Nanobody edits against the FKBP-type domain of Helicobacter hepaticus trigger factor

A glutamate on a target loop stands out at this site, meeting both CDR1 and CDR2 of the starting nanobody. CDR3 lies among nearby phenylalanines, and a second loop presents tyrosine, glutamine, lysine and histidine. The target is the FKBP-type prolyl isomerase domain of Helicobacter hepaticus trigger factor.

Target sequence: DDTAQIDFEGFVDGKAFEGGKGENFNLAIGSNQFIPGFEDALIGMKNGEKRTIKVTFPEQYQAKHLAGKEASFDVTLHKILQKELP

Starting nanobody: QVQLQESGGGLVQPGGSLRLSCAASGSSISHYYVGWYRQDPGKGRELVALITTRGGTEYAGSVKGRFTISRDNAKNTVYLEMSSLKPEDTAVYYCNAFDPIQYGEDAGFWGQGTQVTVSS

Folding the sequences together gives this model.
């Protein structure tokens, strides 16, 4: 259960979408907190790395302007915080 | 975590108006999208209006032009102003706050609902 501390900003149709930006967010790896595919797209990132990733919102998503749309996210990985297993 | 409480429902005649409030406590609602849904007993919920974090709005075709969603982040409250009400608008109305980037069964928070009845 590692935690990735990330910045991210998401774009749909070339425009930043509301609620799609976070700074110094602690994402628990394996938690599936973010939309499907987001965590998998971070695989292999190193501390300090910047990556643009693409994930697709579910078709049945509540917000029509996002549902089924491919989003790109500009992600910065600040660091991986390791959590010892009990 | 956010707790939501709807208010402002009631009995109104056709053609009338109501203002529903979705008051949040526990945390600021400013970082969430908020939707108003309505539901008849035994049926699925219908999204009637949605407001984004910076005030973008979406409406169901059945209410467009008659309903207006708005937010007042200083009061931690989202409103649904309903005008030109029709009997078919009768339902329990719920608000739902959700983070558009986060997903899963724990995403989003629901209020307990407020009844709107449009009848002569």
């Amino acid at each position: 259960d590692d935690t990735a501390q990330i910045d991210f900003e998401g774009f749909v149709d070339g425009k930043a979408f509301e609620g799609g930006k976070g700074e110094n967010f602690n994402l628990a790896i394996g938690s599936n907190q973010f939309i499907p595919g987001f965590e998998d797209a971070l695989i292999g990132m190193k501390n300090g790395e910047k990556r643009t990733i693409k994930v697709t919102f579910p078709e049945q998503y509540q917000a029509k302007h996002l549902a089924g749309k491919e989003a790109s996210f500009d992600v910065t990985l600040h660091k991986i915080l390791q959590k010892e297993l009990p | 975590q956010v707790q939501l409480q709807e208010s402002g429902g009631g009995l109104v005649q056709p053609g009338g108006s109501l203002r529903l409030s979705c008051a949040a406590s526990g945390s600021s609602i400013s970082h969430y999208y908020v939707g108003w849904y309505r539901q008849d007993p035994g049926k699925g919920r219908e999204l009637v209006a949605l407001i984004t974090t910076r005030g973008g709005t979406e409406y169901a075709g059945s209410v467009k032009g008659r309903f207006t969603i708005s937010r007042d982040n200083a009061k931690n409250t989202v409103y649904l102003e309903m005008s030109s009400l029709k009997p078919e608008d009768t339902a329990v109305y719920y608000c739902n706050a959700f983070d558009p980037i986060q997903y899963g069964e724990d995403a989003g928070f629901w209020g307990q609902g407020t009844q709107v009845t449009v009848s002569s």

All structures here are computer models, and all binding outcomes are predictions drawn from them rather than measurements. Residues are numbered sequentially along each chain, without an antibody numbering scheme. Every edit is to the binder, and each mutant is made from the parent, the best design so far.

Mutant 1. Thr53 to Lys and Arg54 to Glu, both in CDR2. Computationally, this binder compares very unfavorably with the parent. Both original residues hydrogen-bond through their backbones to target Glu18, and Arg54 also rests against it. The mutant has no reliable placement on the target. Repulsion between the two glutamates is plausible, but the edits cannot be separated.

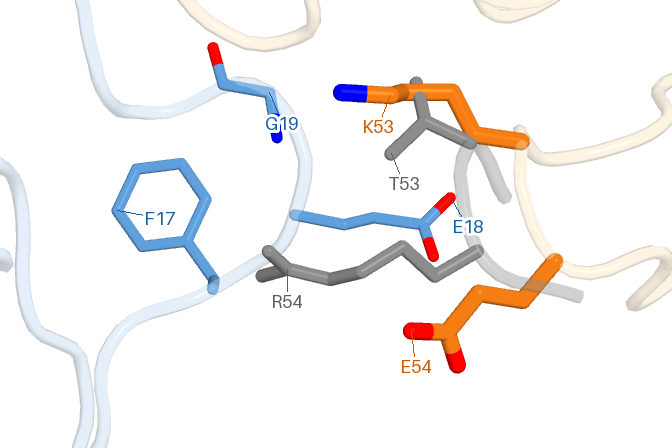
Thr53 to Lys and Arg54 to Glu near target Phe17, Glu18 and Gly19, with old side chains gray, new ones orange and target residues blue. Each close-up shows one of several predicted models, with close polar atoms joined by dashes; the text goes by what most predictions agree on, which may be fewer bonds.

Mutant 2. Phe98 to His and Pro100 to Phe, in CDR3. Benchmarked against the parent, the mutant ranks far lower for predicted binding. Phe98 normally touches target Gln62, while Pro100 lies against Gly19 and makes a backbone hydrogen bond to Tyr61. No convincing complex emerges. Losing proline's rigidity may unsettle the loop, though the more polar histidine could also contribute.

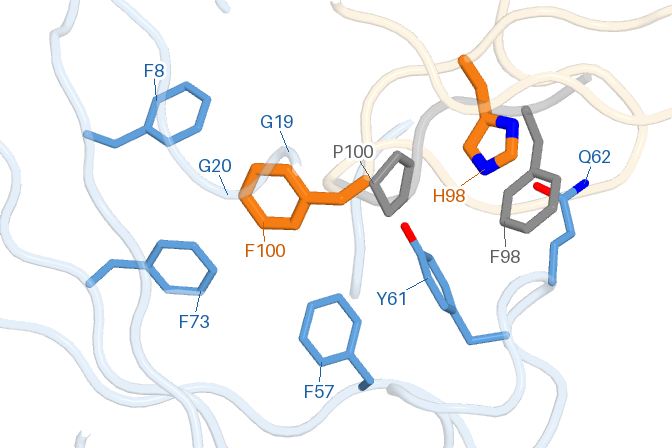
Phe98 to His and Pro100 to Phe, with target Gly19, Tyr61 and Gln62.

Mutant 3. Tyr33 to Arg in CDR1 and Thr52 to Ile in CDR2. Given these edits, predicted binding drops sharply. Tyr33 bridges two target loops, hydrogen-bonding to the Glu18 backbone and to His65 while touching Ala63 and Leu66. Thr52 also hydrogen-bonds to Glu18, which an isoleucine side chain cannot do. The mutant's position is uncertain, and either loss could be responsible.

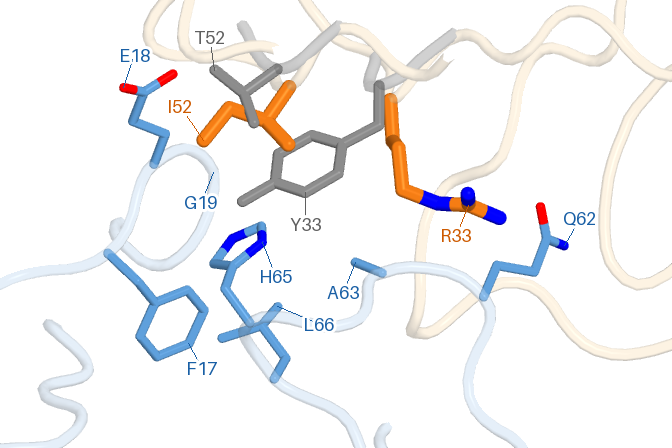
Tyr33 to Arg and Thr52 to Ile, laid onto the parent's pose beside target Glu18, Ala63, His65 and Leu66.

Mutant 4. Arg54 to Gly. Modeled binding after this edit is on par with that of the parent, which stays in place. Glycine gives up the side-chain contact with target Glu18 but keeps the backbone hydrogen bond. Binder Thr53 loses its own bond to Glu18, and Ile101 gains contact with target Phe17. The arginine's positive charge appears dispensable, even beside a glutamate.

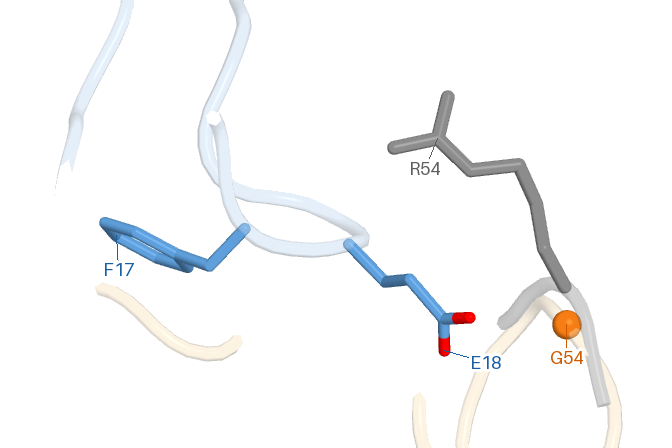
Arg54 to Gly beside target Phe17 and Glu18.

Mutant 5. Thr53 to Leu. Computationally, the binder carrying this edit compares favorably with the parent. Leucine keeps the backbone hydrogen bond to target Glu18 and also nestles against that residue, while binder Thr52 loses its close packing there. A longer nonpolar side chain may cover the glutamate's hydrocarbon stem better. This mutant becomes the parent.

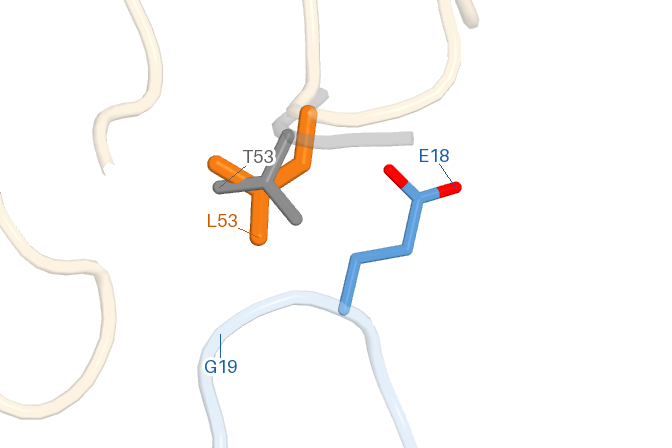
Thr53 to Leu beside target Glu18 and Gly19.

Mutant 6. Leu50 to Asn and Arg54 to Tyr, in CDR2. Against the new parent, the mutant ranks far lower for predicted binding. Tyr54 reproduces the arginine's contacts with target Glu18, but Asn50 makes no lasting contact where leucine touched Gln62 and Ala63. Binder Leu47, Glu58 and Tyr59 also lose contacts along that loop, despite gains elsewhere. This points toward position 50 without isolating it.

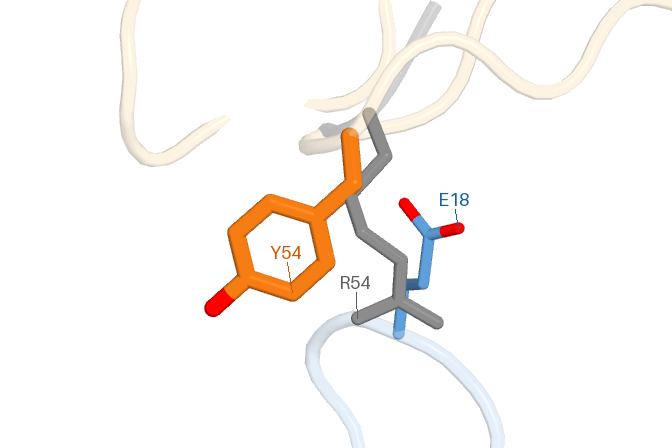
Arg54 to Tyr beside target Glu18.

Mutant 7. Phe98 to Tyr and Tyr103 to Arg, in CDR3. With this pair, expected binding falls steeply. Tyr98 keeps target Gln62 and adds Tyr61. Arg103 retains the backbone hydrogen bond to Gln33 and the contact with Pro36, but loses Ile35, Pro58 and Tyr61. That largely nonpolar patch probably suits a ring better than a charged chain, although neither edit is tested alone.

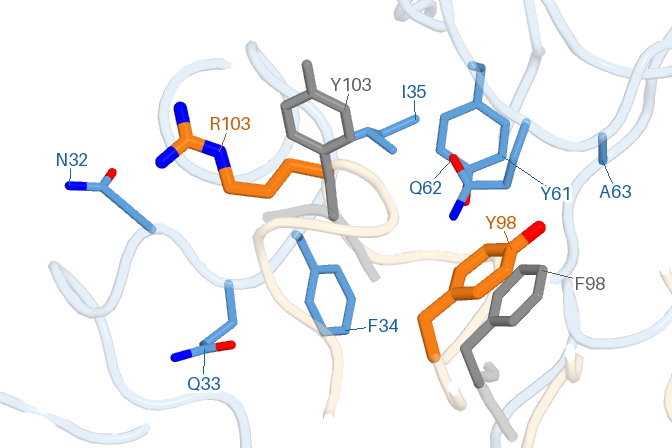
Phe98 to Tyr and Tyr103 to Arg, with target Gln33, Ile35, Tyr61 and Gln62.

Mutant 8. Phe98 to Tyr and Ile101 to Leu. Predicted binding after these edits is worse than that of the parent. Tyr98 still touches target Gln62. Leu101 keeps the isoleucine's contacts with Phe8, Phe34 and Phe73 and its backbone bond to Ile35, and adds Phe17 and Gly20. Binder Tyr103 gains a hydrogen bond to target Gln60, while Leu50 slips off Gln62. These mostly favorable-looking changes do not explain the decline.

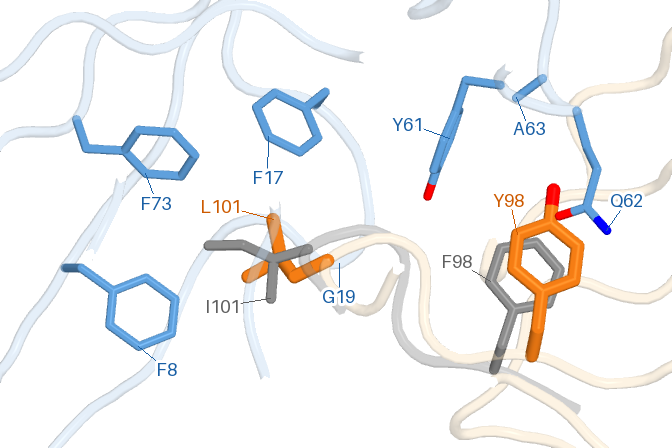
Phe98 to Tyr and Ile101 to Leu, with target Phe8, Phe17, Gln62 and Phe73.

Mutant 9. Leu50 to Gln. Computationally, this binder performs comparably to the parent, and Leu50 is retained. Glutamine trades nonpolar contact with target Gln62 and Ala63 for hydrogen bonds to the backbone of Gln62 and Lys64. Binder Glu58 meanwhile loses its bond to the Lys64 backbone. The exchange seems roughly even, suggesting that a polar residue can serve here if it reaches the loop.

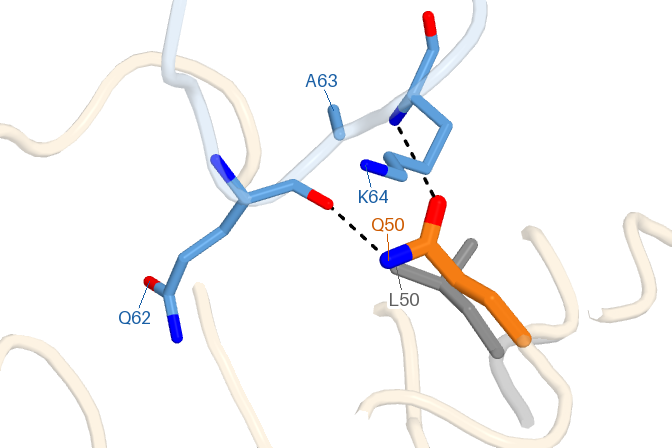
Leu50 to Gln beside target Gln62, Ala63 and Lys64.

Mutant 10. Leu53 to Asn. Set against the parent, the mutant ranks far lower for predicted binding. Leucine's contacts with target Glu18 give way to a complex with no dependable pose. Asparagine is similar in size, so its polar amide may be the problem. The original threonine supports a complex, however, so polarity alone is an incomplete explanation.

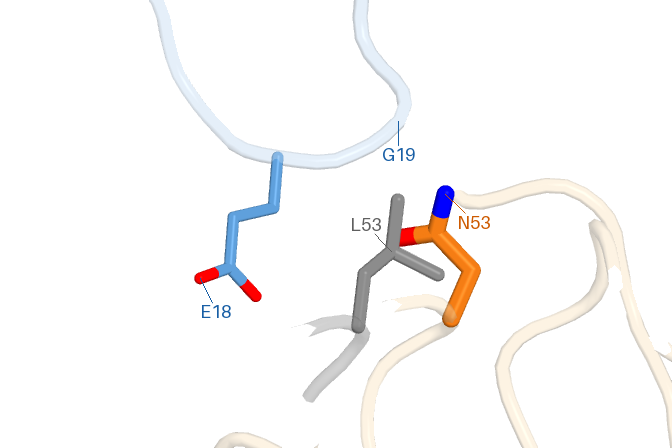
Leu53 to Asn beside target Glu18 and Gly19.

Mutant 11. Tyr33 to His. Given this edit, modeled binding drops heavily. The parent's tyrosine lies against target Glu18, Ala63 and His65, hydrogen-bonding to the Glu18 backbone and to His65. With histidine, the binder finds no clear position. The smaller ring, lacking a projecting hydroxyl, probably cannot span the two loops.

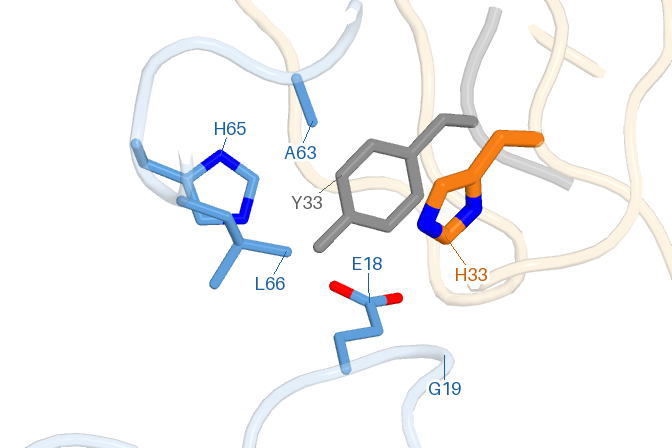
Tyr33 to His among target Glu18, Ala63, His65 and Leu66.

Mutant 12. Glu58 to Leu, in CDR2. Expected binding after this edit is much worse than that of the parent. Glu58 touches target Ala63 and Lys64 and hydrogen-bonds to the backbone of Lys64 and His65, as well as to the His65 side chain. Leucine offers no side-chain acceptor, which likely explains why the mutant cannot be placed with confidence.

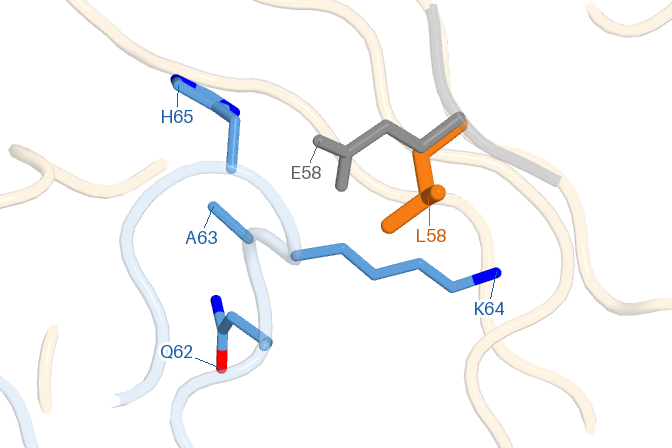
Glu58 to Leu, laid onto the parent's pose beside target Ala63, Lys64 and His65.

Mutant 13. Tyr33 to Asn and Gln102 to His, in CDR1 and CDR3. Computationally, this binder fares far worse than the parent. The edits replace the tyrosine bridging target Glu18 and His65 and the glutamine lying against Phe34, and no trustworthy pose remains. In light of mutant 11, shortening residue 33 could be enough, so little is learned about His102.

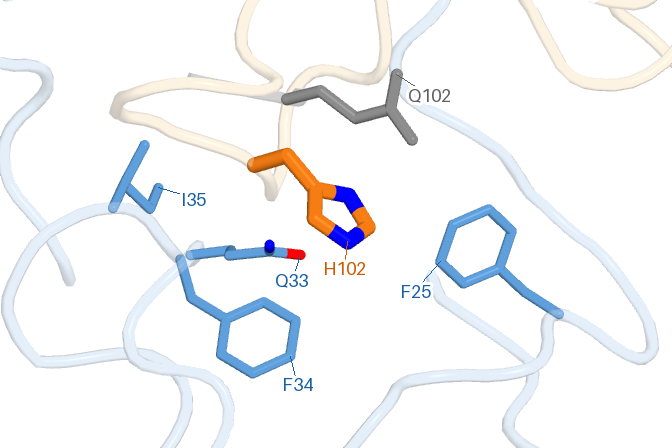
Gln102 to His near target Gln33, Phe34 and Ile35.

Mutant 14. Leu50 to Ile and Leu53 to Val. Benchmarked against the parent, the mutant ranks far lower for predicted binding. The leucines meet target Gln62 and Ala63, and Glu18, respectively, while their replacements leave the arrangement unresolved. Both edits stay nonpolar but move the branch point next to the backbone. Shape or reach may matter, though the share of each edit is unknown.

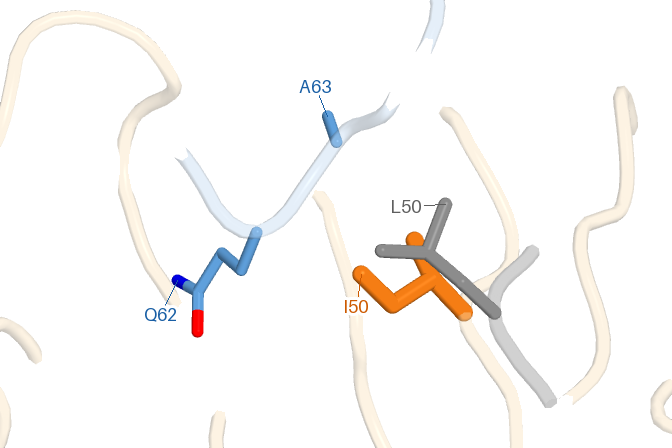
Leu50 to Ile beside target Gln62 and Ala63.

Mutant 15. Leu50 to Ser. With this edit, predicted binding falls sharply, and the model settles on no credible complex. Serine is probably too short either to touch target Gln62 and Ala63 as leucine does or to reach the backbone as glutamine does. The same reading fits the lost contact of Asn50 in mutant 6.

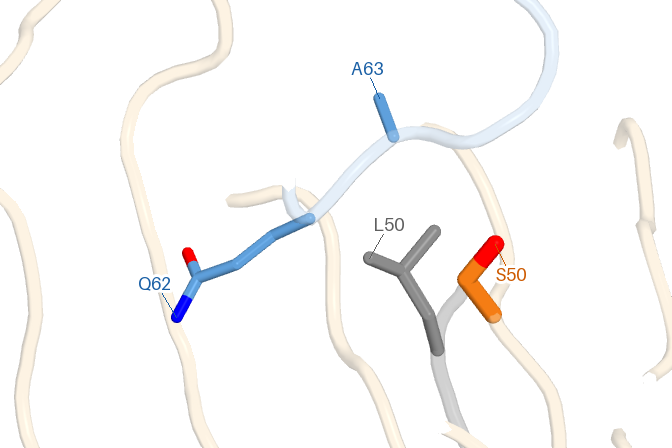
Leu50 to Ser beside target Gln62 and Ala63.

Mutant 16. Leu53 to Arg and Glu58 to Trp. Modeled binding after these edits is far worse than that of the parent, with no reliable pose. Arginine might be expected to pair with target Glu18, but any benefit is invisible here. Tryptophan removes the carboxylate that bonds to Lys64 and His65, and mutant 12 suggests that this loss alone could suffice.

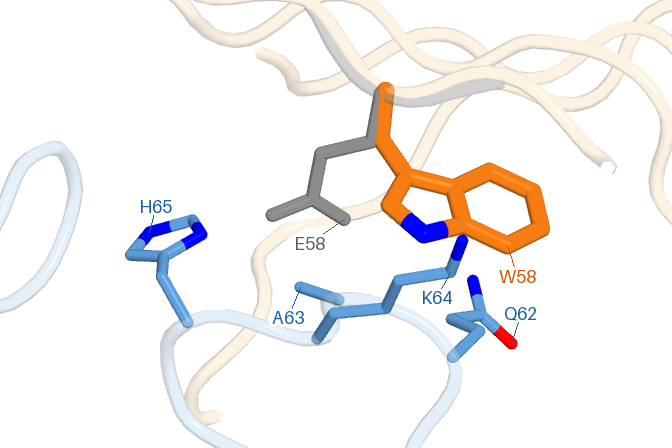
Glu58 to Trp, laid onto the parent's pose beside target Ala63, Lys64 and His65.

Mutant 17. Arg54 to Gly in CDR2 and Asp99 to Leu in CDR3. Computationally, the binder carrying both compares favorably with the parent. Gly54 keeps the backbone bond to target Glu18. Asp99 only grazes Gly19 and Tyr61, whereas Leu99 meets Phe25. Binder Pro100 gains Phe17, Ile101 gains Phe25, and Gln102 adds a backbone bond to Tyr61. Leu53 loses its bond to Glu18, and Tyr103 leaves Pro36. Since Gly54 alone is about neutral in an earlier parent, extra nonpolar contact from Leu99 is the likelier cause, though it is never tested alone. Both edits are kept.

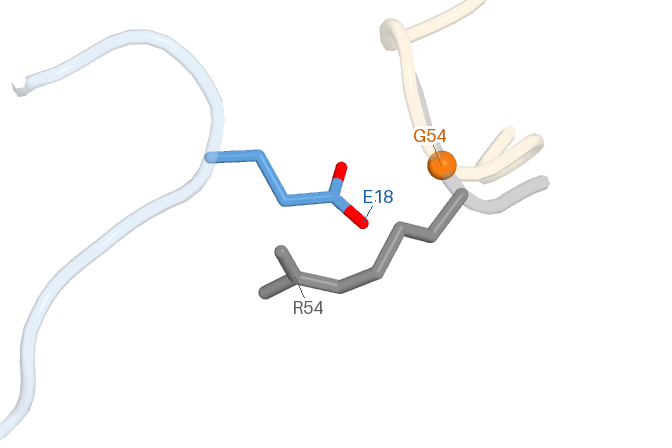
Arg54 to Gly beside target Glu18.

Mutant 17 is the best design overall, carrying Thr53 to Leu, Arg54 to Gly and Asp99 to Leu. Its predicted binding is far better than that of the starting nanobody, with moderate confidence in the modeled interface.

Final nanobody: QVQLQESGGGLVQPGGSLRLSCAASGSSISHYYVGWYRQDPGKGRELVALITLGGGTEYAGSVKGRFTISRDNAKNTVYLEMSSLKPEDTAVYYCNAFLPIQYGEDAGFWGQGTQVTVSS

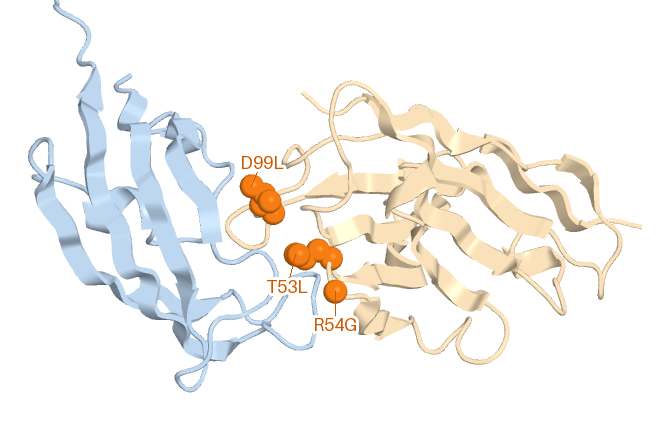
The whole final complex, with the target pale blue, the binder pale orange and the side chains that differ from the start as orange spheres.

The predictions favor a binder that covers the target's aromatic patch with nonpolar CDR3 residues. Ile101 sits among target Phe8, Phe25, Phe34, Phe38 and Phe73, flanked by Leu99 at Phe25, Pro100 at Phe17 and Gly19, and Tyr103 at Ile35, Pro58 and Tyr61. Backbone hydrogen bonds to target Gln33, Ile35 and Tyr61 hold this stretch. Replacements at binder positions 98, 100, 101 and 103 all fare worse, but only in paired edits.

Along the target loop from Gln62 to His65, the models favor Tyr33 bridging across to Glu18, a hydrogen-bond acceptor such as Glu58, and leucine or glutamine at position 50. Near target Glu18, they favor leucine at position 53, which touches Gly19 in the final design, and they retain the hydrogen bond from Thr52. Position 54 can contribute through its backbone alone.

The clearest things to avoid, by these predictions, are a shorter side chain at 33, serine at 50, asparagine at 53 and loss of the carboxylate at 58.